# Shaping a minibinder against a lectin-like protein from Uranotaenia lowii

The surface that the binder covers consists of a helix, bearing tryptophans and charged side chains, and neighbouring loops that mix hydrophobic residues with exposed backbone. It belongs to a lectin-like protein, or possibly one domain of it, from the mosquito Uranotaenia lowii. The binder is a helical miniprotein of 63 residues. All structures and binding outcomes described here come from computation, not measurement.

Target sequence: MQSKVCVLLLAALVSSVASAPEKSSRVINPYVDMKVTRDFWGAWRYCESQGMQMPTITSDVDFNNYRLAISADMNGNWWIGAVDFGASPGSFVWITNGKGVSSPSGYTNWYPNEPNNLNGVERCMELRTQFWNDADCSLQRNVVCQQKTTC

Starting binder: LLVKSFEELAEKITEKVDAIADNINAKNVREILDFIEEQVQGDKELHNEAGKVLLQRLIEVIQ

The two are predicted to dock like this:
């Protein structure tokens, strides 16, 4: 029998409680504002150097948690962990799992008419104020990392 | 010039990522993206498959 129990252990508290009073529905926010700016590749390396990953956002719950992590600086521009290396526009995939950004749930939060791959160079995904935008990967943006799922 | 098969394209993408492994930056990745665009000649499905190869190799090098 293959035992593939992936538990998102966001707090050491889970490991210190052998039999928690209830199987908690509390969710610890896996997104962390790293308080630095980098280009996309530097952001990716920085998250990996911290034992984390670039942010993957596949639901309203994910995006709400992402926004909560950056709530003190909502006016900035922030990297989201997706790239478009294919035929643009609309070929964005998550760098964490290689799946299409809208797949399978259909959840996205693009600005109207985005992604548009403006000038042929906008191959990375950012949060710009409230919505997702394609952006030049060389731009300096704020870094959010996501805690990795332990397997 | 143009590669003769997807297998050759995938091999060249991998070689190009390996060549920049110690200096992955926007300029060097852009050069690989431009190479892919030149090779696929507007074939969208081929472009998407080549992009997956690029991403997979970047994951292997960065992680």
């Amino acid at each position: 029998m293959q035992s593939k129990v992936c538990v998102l252990l966001l707090a050491a508290l889970v490991s210190s409680v052998a039999s928690a009073p209830e199987k908690s529905s509390r969710v610890i926010n896996p997104y962390v504002d790293m308080k630095v700016t980098r280009d996309f590749w530097g952001a990716w390396r920085y998250c990996e150097s911290q034992g984390m990953q670039m942010p993957t956002i596949t639901s309203d719950v994910d995006f709400n948690n992402y926004r909560l992590a950056i709530s003190a600086d909502m006016n900035g521009n922030w990297w989201i962990g997706a790239v478009d290396f294919g035929a643009s526009p609309g070929s964005f995939v998550w760098i964490t799992n290689g799946k299409g950004v809208s797949s399978p749930s259909g959840y996205t939060n693009w600005y109207p008419n985005e992604p548009n791959n403006l000038n042929g160079v906008e191959r990375c995904m950012e949060l710009r104020t409230q919505f997702w935008n394609d952006a030049d990967c060389s731009l300096q943006r704020n870094v959010v990392c996501q805690q990795k799922t332990t397997c | 010039l143009l590669v003769k098969s997807f297998e050759e394209l995938a091999e060249k993408i991998t070689e190009k990522v390996d060549a920049i492994a110690d200096n992955i930056n926007a300029k060097n990745v852009r050069e690989i993206l431009d190479f892919i665009e030149e090779q696929v000649q507007g074939d969208k499905e081929l472009h998407n498959e080549a992009g997956k190869v690029l991403l997979q190799r970047l994951i292997e090098v960065i992680q």

At the outset, binder residues I24, V29, L58, I59 and I62 cover W41, W44 and R45 on the target helix, while binder L33, L54 and L55 gather around F85 in a target loop. Each step mutates the current lead, the best design so far, and is judged against it.

## Binder helix 3 and the aromatic surface

Step 1 changes L to F at position 55, in helix 3, and predicted binding is reduced. Leucine lies against target V83, F85 and I95. The ring keeps these partners and adds V93 and G98, but binder Q63 loses target E48. Touching more of the target need not mean fitting it better, and leucine stays.

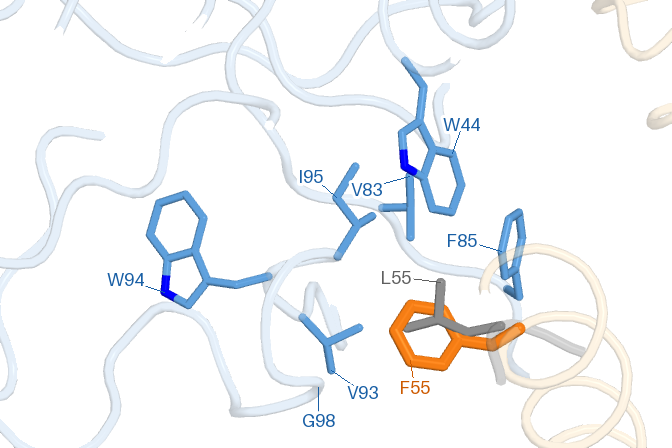
L to F at position 55 near target V83, F85 and I95, with the old side chain gray, the new one orange and target residues blue. Only one of the repeated predictions is pictured each time, with dashes for its possible hydrogen bonds; the discussion ignores those that don't recur across predictions.

Step 2, I to D at position 62, greatly reduces predicted binding. Isoleucine, at the end of helix 3, rests on target W44 and R45, whereas the aspartate variant cannot be placed reliably and is dropped. The cost of burying a charge beside tryptophan probably outweighs any attraction to arginine.

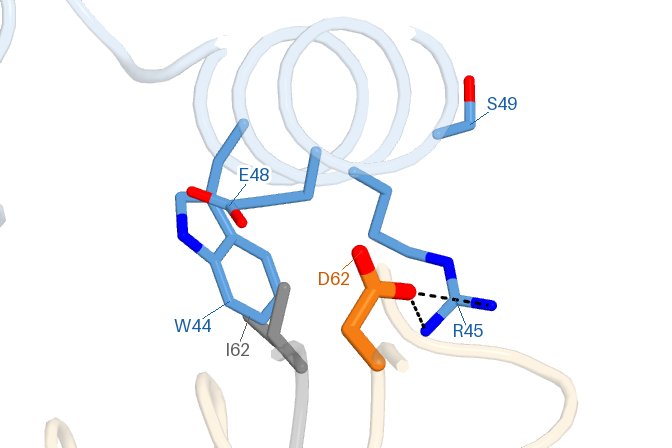
I to D at position 62, with target W44, R45 and E48.

In step 3, I to M at position 62 improves the modelled interface. Methionine meets the same target residues, W44 and R45, although binder Q63 leaves target E48. A flexible, unbranched hydrophobic chain may settle more comfortably here. This variant becomes the current lead.

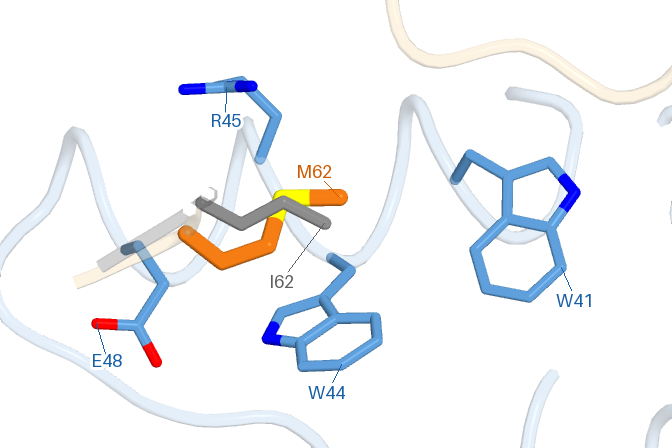
I to M at position 62, with target W41, W44 and R45.

Step 4 combines H to I at position 47 with M to I at position 62, and the modelled interface deteriorates sharply. In helix 3, H47 touches target G86 and A87, while I47 reaches only A87. New contacts from binder I62 to target E48 and binder L33 to target E122 do not compensate. Undoing step 3 presumably explains part of the loss, and removing the histidine may add to it. Neither mutation is kept.

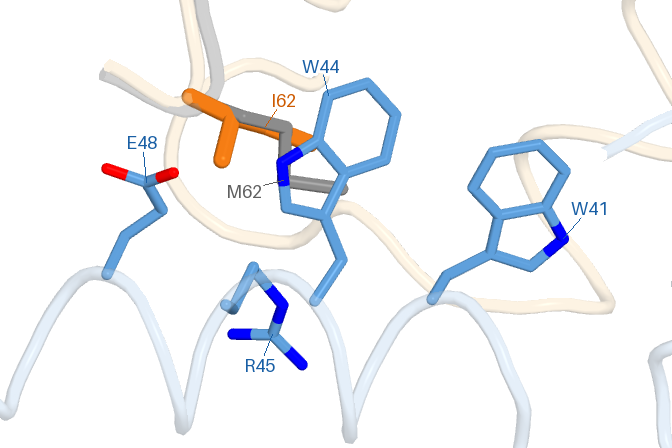
M to I at position 62, with target W44, R45 and E48.

## Helices 2 and 3 against the target loops

Step 5 makes N to S at position 25 and R to M at position 30. Predicted binding is reduced, so the current lead stands. Either residue at loop position 25 only grazes target W41. In helix 2, R30 forms a salt bridge with target D136, whereas methionine merely brushes V121 and R123. The lost charge pair is a plausible cause, though this step cannot separate the mutations.

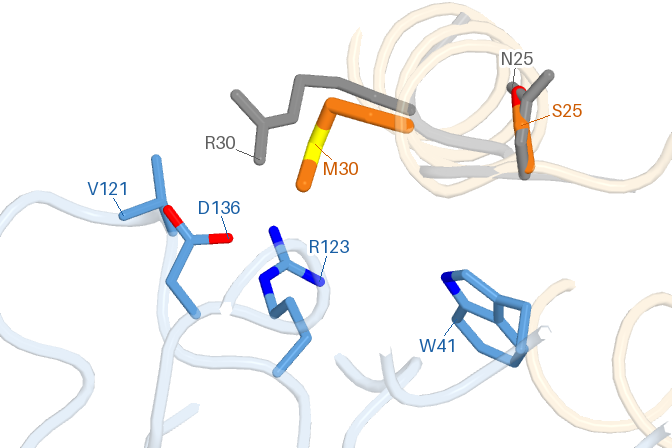
R to M at position 30 and N to S at position 25, with target W41, V121, R123 and D136.

With A to M at position 26 and L to E at position 54, step 6 strongly reduces predicted binding. Binder A26, in helix 2, sits against target S138, and binder L54, in helix 3, against target F85. The variant has no dependable bound arrangement and is discarded. Crowding at the alanine site, a charge beside the aromatic ring, or both could be responsible.

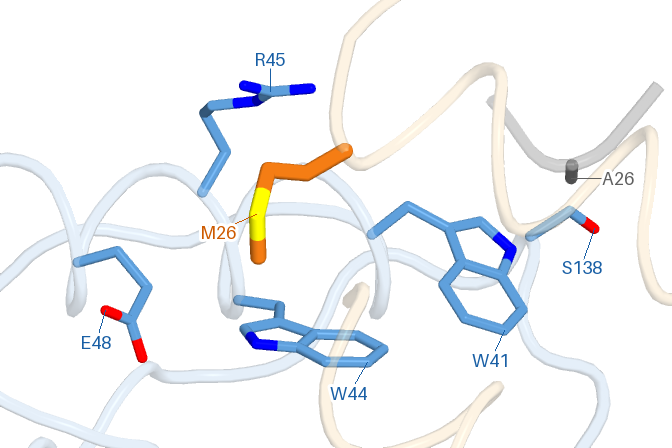
A to M at position 26, overlaid on the earlier design's pose, with target W41 and S138 among the residues drawn.

Step 7 changes L to Y at position 55, and predicted binding falls steeply. Tyrosine hydrogen-bonds to the backbone of target I95 and G98 but gives up leucine's contacts with V83 and V93. Elsewhere, binder H47 gains a hydrogen bond to target G86, and binder A21 loses its backbone bond to target R45. As in step 1, an aromatic ring seems too bulky to let the binder sit well, and leucine remains.

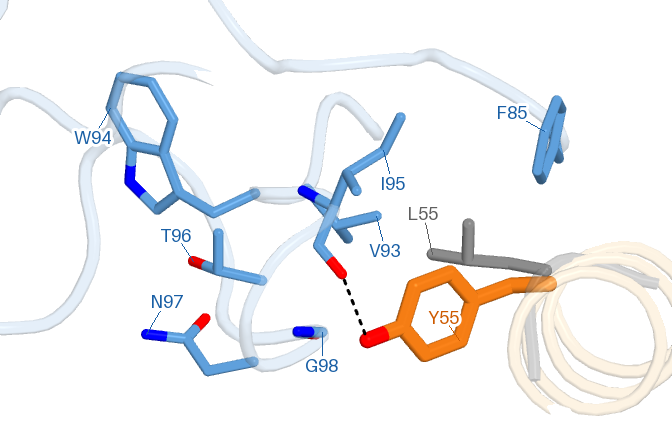
L to Y at position 55, with target F85, I95 and G98.

## The binder's C-terminal region and the target helix

In step 8, Q to F at position 63, the modelled interface deteriorates markedly. The terminal glutamine hardly reaches target E48, while phenylalanine lies against it. A carboxylate is probably a poor partner for a hydrophobic ring, but the contacts do not explain so large a loss. Glutamine is retained.

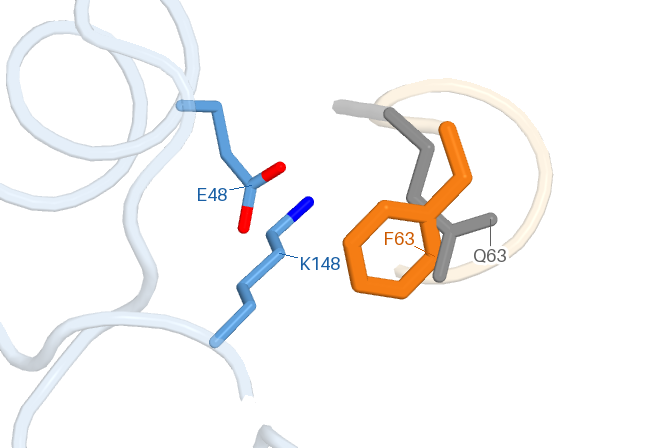
Q to F at position 63, with target E48 and K148.

Step 9 pairs I to P at position 24 with I to Q at position 59, and predicted binding is improved. In the binder loop, proline largely surrenders isoleucine's contact with target W41. In helix 3, glutamine stays against target W44 and replaces packing on I95 with a hydrogen bond to its backbone. Binder D22 and V61 gain backbone hydrogen bonds to target R45, and binder M62 reaches target W41. A stiffer loop, the new polar anchor or both may help, and both mutations enter the current lead.

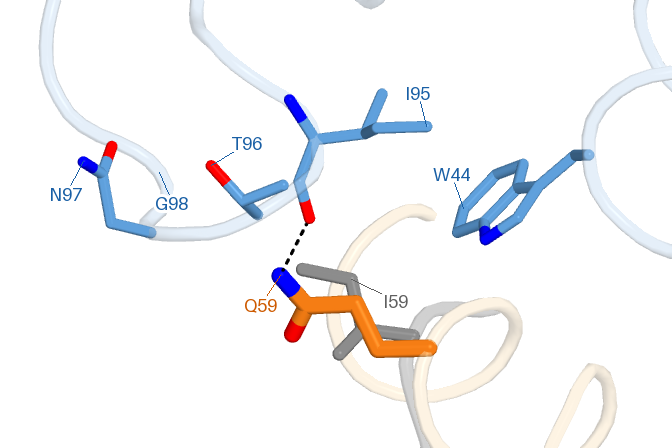
I to Q at position 59, with target W44, I95 and T96.

## Target F85 and the E122 loop

Step 10, L to R at position 54, reduces predicted binding severely. Leucine contacts target F85, but with arginine no convincing complex emerges, so leucine stays. This single mutation, consistent with the glutamate of step 6, suggests that the site needs a nonpolar side chain.

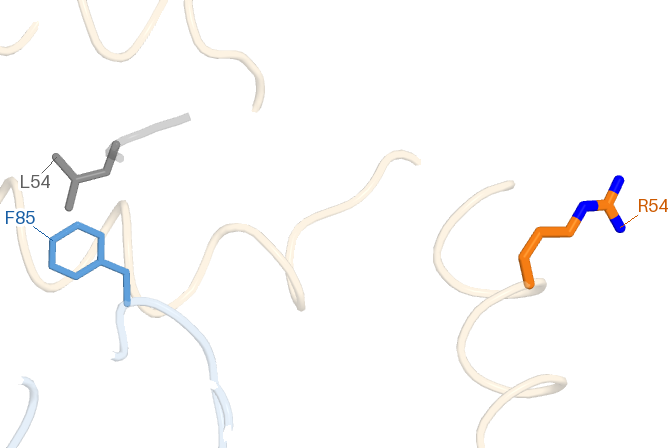
L to R at position 54, overlaid on the earlier design's pose beside target F85.

Step 11 introduces L to T at position 33 and E to R at position 37, both in helix 2, and the modelled interface improves. Where leucine met target F85 and R123, threonine touches and hydrogen-bonds to E122, which also gains a salt bridge from binder R30. Position 37 goes from no lasting contact to skimming target G120 and V121. In helix 3, L55 gains target W44, K44 and N48 loosen from target A87, and L58 leaves target F85. A more polar, more positive helix face plausibly suits the acidic E122, though neither mutation can be credited alone. Both are carried forward.

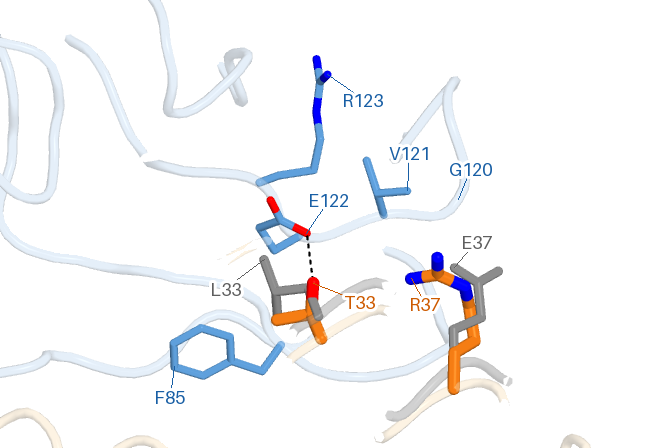
L to T at position 33 and E to R at position 37, with target F85 and G120 to R123.

## The binder loop and its neighbouring helices

After D to G at position 22 in step 12, predicted binding is essentially unchanged. This loop position loses its backbone hydrogen bond to target R45, as does binder M62, while binder R37 settles against target V121. Some bonds to R45 thus appear dispensable. With no clear gain, the current lead keeps aspartate.

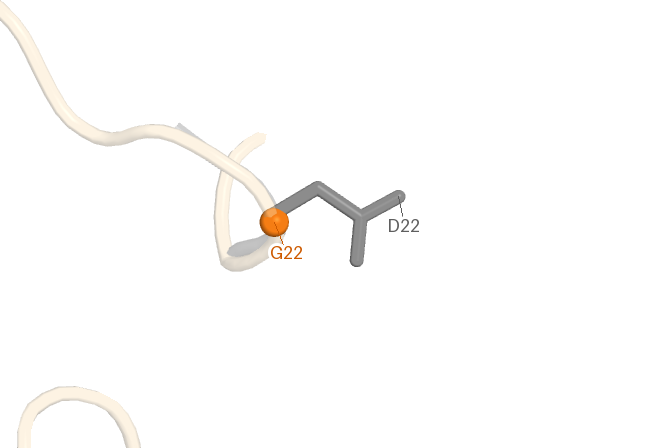
D to G at position 22, with no target residue near enough to be drawn.

Step 13 joins A to L at position 21 with L to F at position 55, and the modelled interface deteriorates greatly. Phenylalanine gains target V93 and G98 but loses W44. Backbone hydrogen bonds to target R45 disappear at binder positions 21, 22, 61 and 62. Phenylalanine was already unfavorable in step 1, and a larger residue in the loop may compound the problem. Both are rejected.

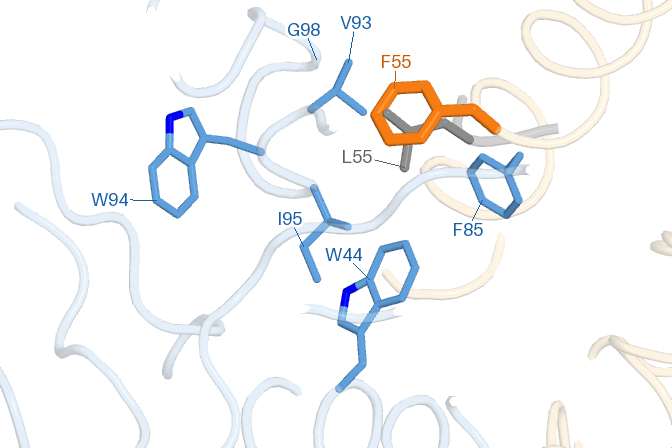
L to F at position 55, with target W44, F85, V93 and I95.

Step 14 makes N to S at position 25 alone, leaving predicted binding about the same. Both side chains make only glancing contact with target D39 and W41, and binder M62 again loses its bond to target R45 at little apparent cost. Asparagine stays. The result points to position 30 as the cause in step 5, although the current lead has changed since then.

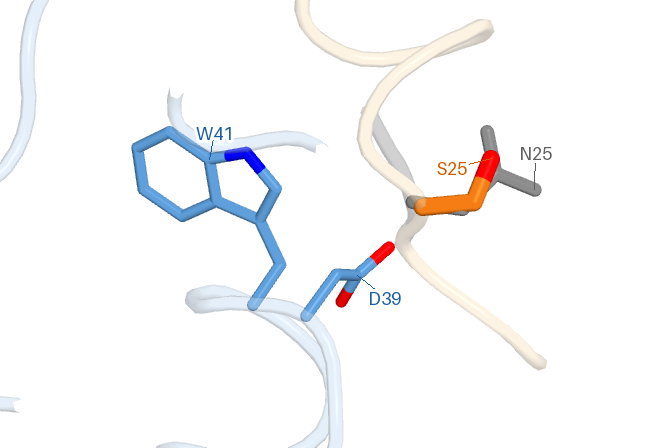
N to S at position 25, with target D39 and W41.

In step 15, R to L at position 30 and L to A at position 58 leave predicted binding much reduced. L30 still touches target E122 but loses the salt bridge and the V121 contact. A58 still meets target W44, with less nonpolar surface to offer. Binder V61 and M62 lose their bonds to target R45, and M62 exchanges target W41 for E48. Lost charge pairing and thinner packing could each contribute, and neither mutation is adopted.

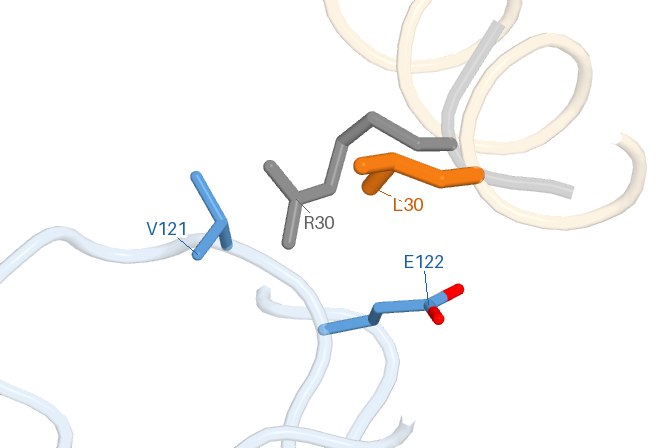
R to L at position 30, with target V121 and E122.

Step 16 changes A to F at position 21 and K to D at position 44, and predicted binding drops sharply. In the current lead, the backbone of A21 bonds to target R45, and K44 in helix 3 lies at the fringe of target A87 and S88. The variant yields no trustworthy placement. Bulk at position 21 would echo step 13, but the charge reversal may matter too.

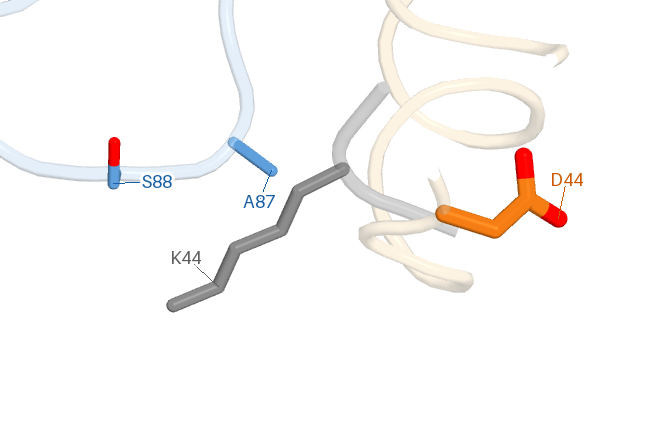
K to D at position 44, overlaid on the earlier design's pose near target A87 and S88.

## The whole interface

The best design is the one from step 11, with predicted binding greatly improved over the start. It carries I to P at position 24, L to T at position 33, E to R at position 37, I to Q at position 59 and I to M at position 62.

Final binder: LLVKSFEELAEKITEKVDAIADNPNAKNVREITDFIREQVQGDKELHNEAGKVLLQRLQEVMQ

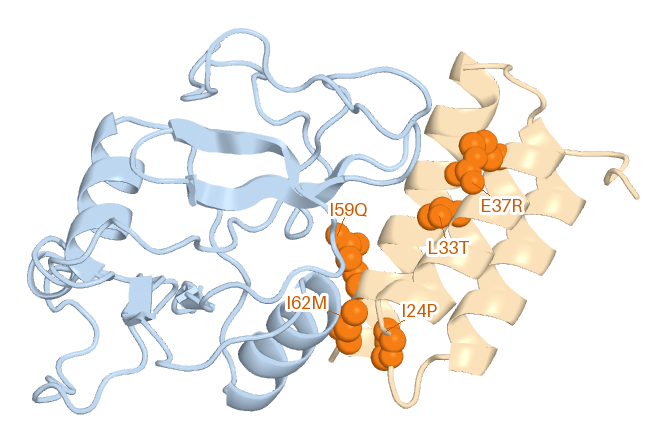
The final complex, with the target pale blue, the binder pale orange and side chains that differ from the start as orange spheres.

The predictions favor an aliphatic centre on binder helix 3: leucines at positions 54, 55 and 58 over target F85, I95 and W44, and methionine at 62 against target W41, W44 and R45. Around it they favor polar partners, with binder R30 and T33 at target E122, Q59 at the backbone of target I95, and H47 at the F85 loop. They also favor a small residue at position 21, where the binder backbone meets target R45. Apart from positions 54, 55 and 62, these preferences rest on paired mutations and are less certain.

The changes to avoid, by the same predictions, are a charge at position 54, aspartate at 62, and aromatic rings at 55 or 63, even where those rings reach more of the target.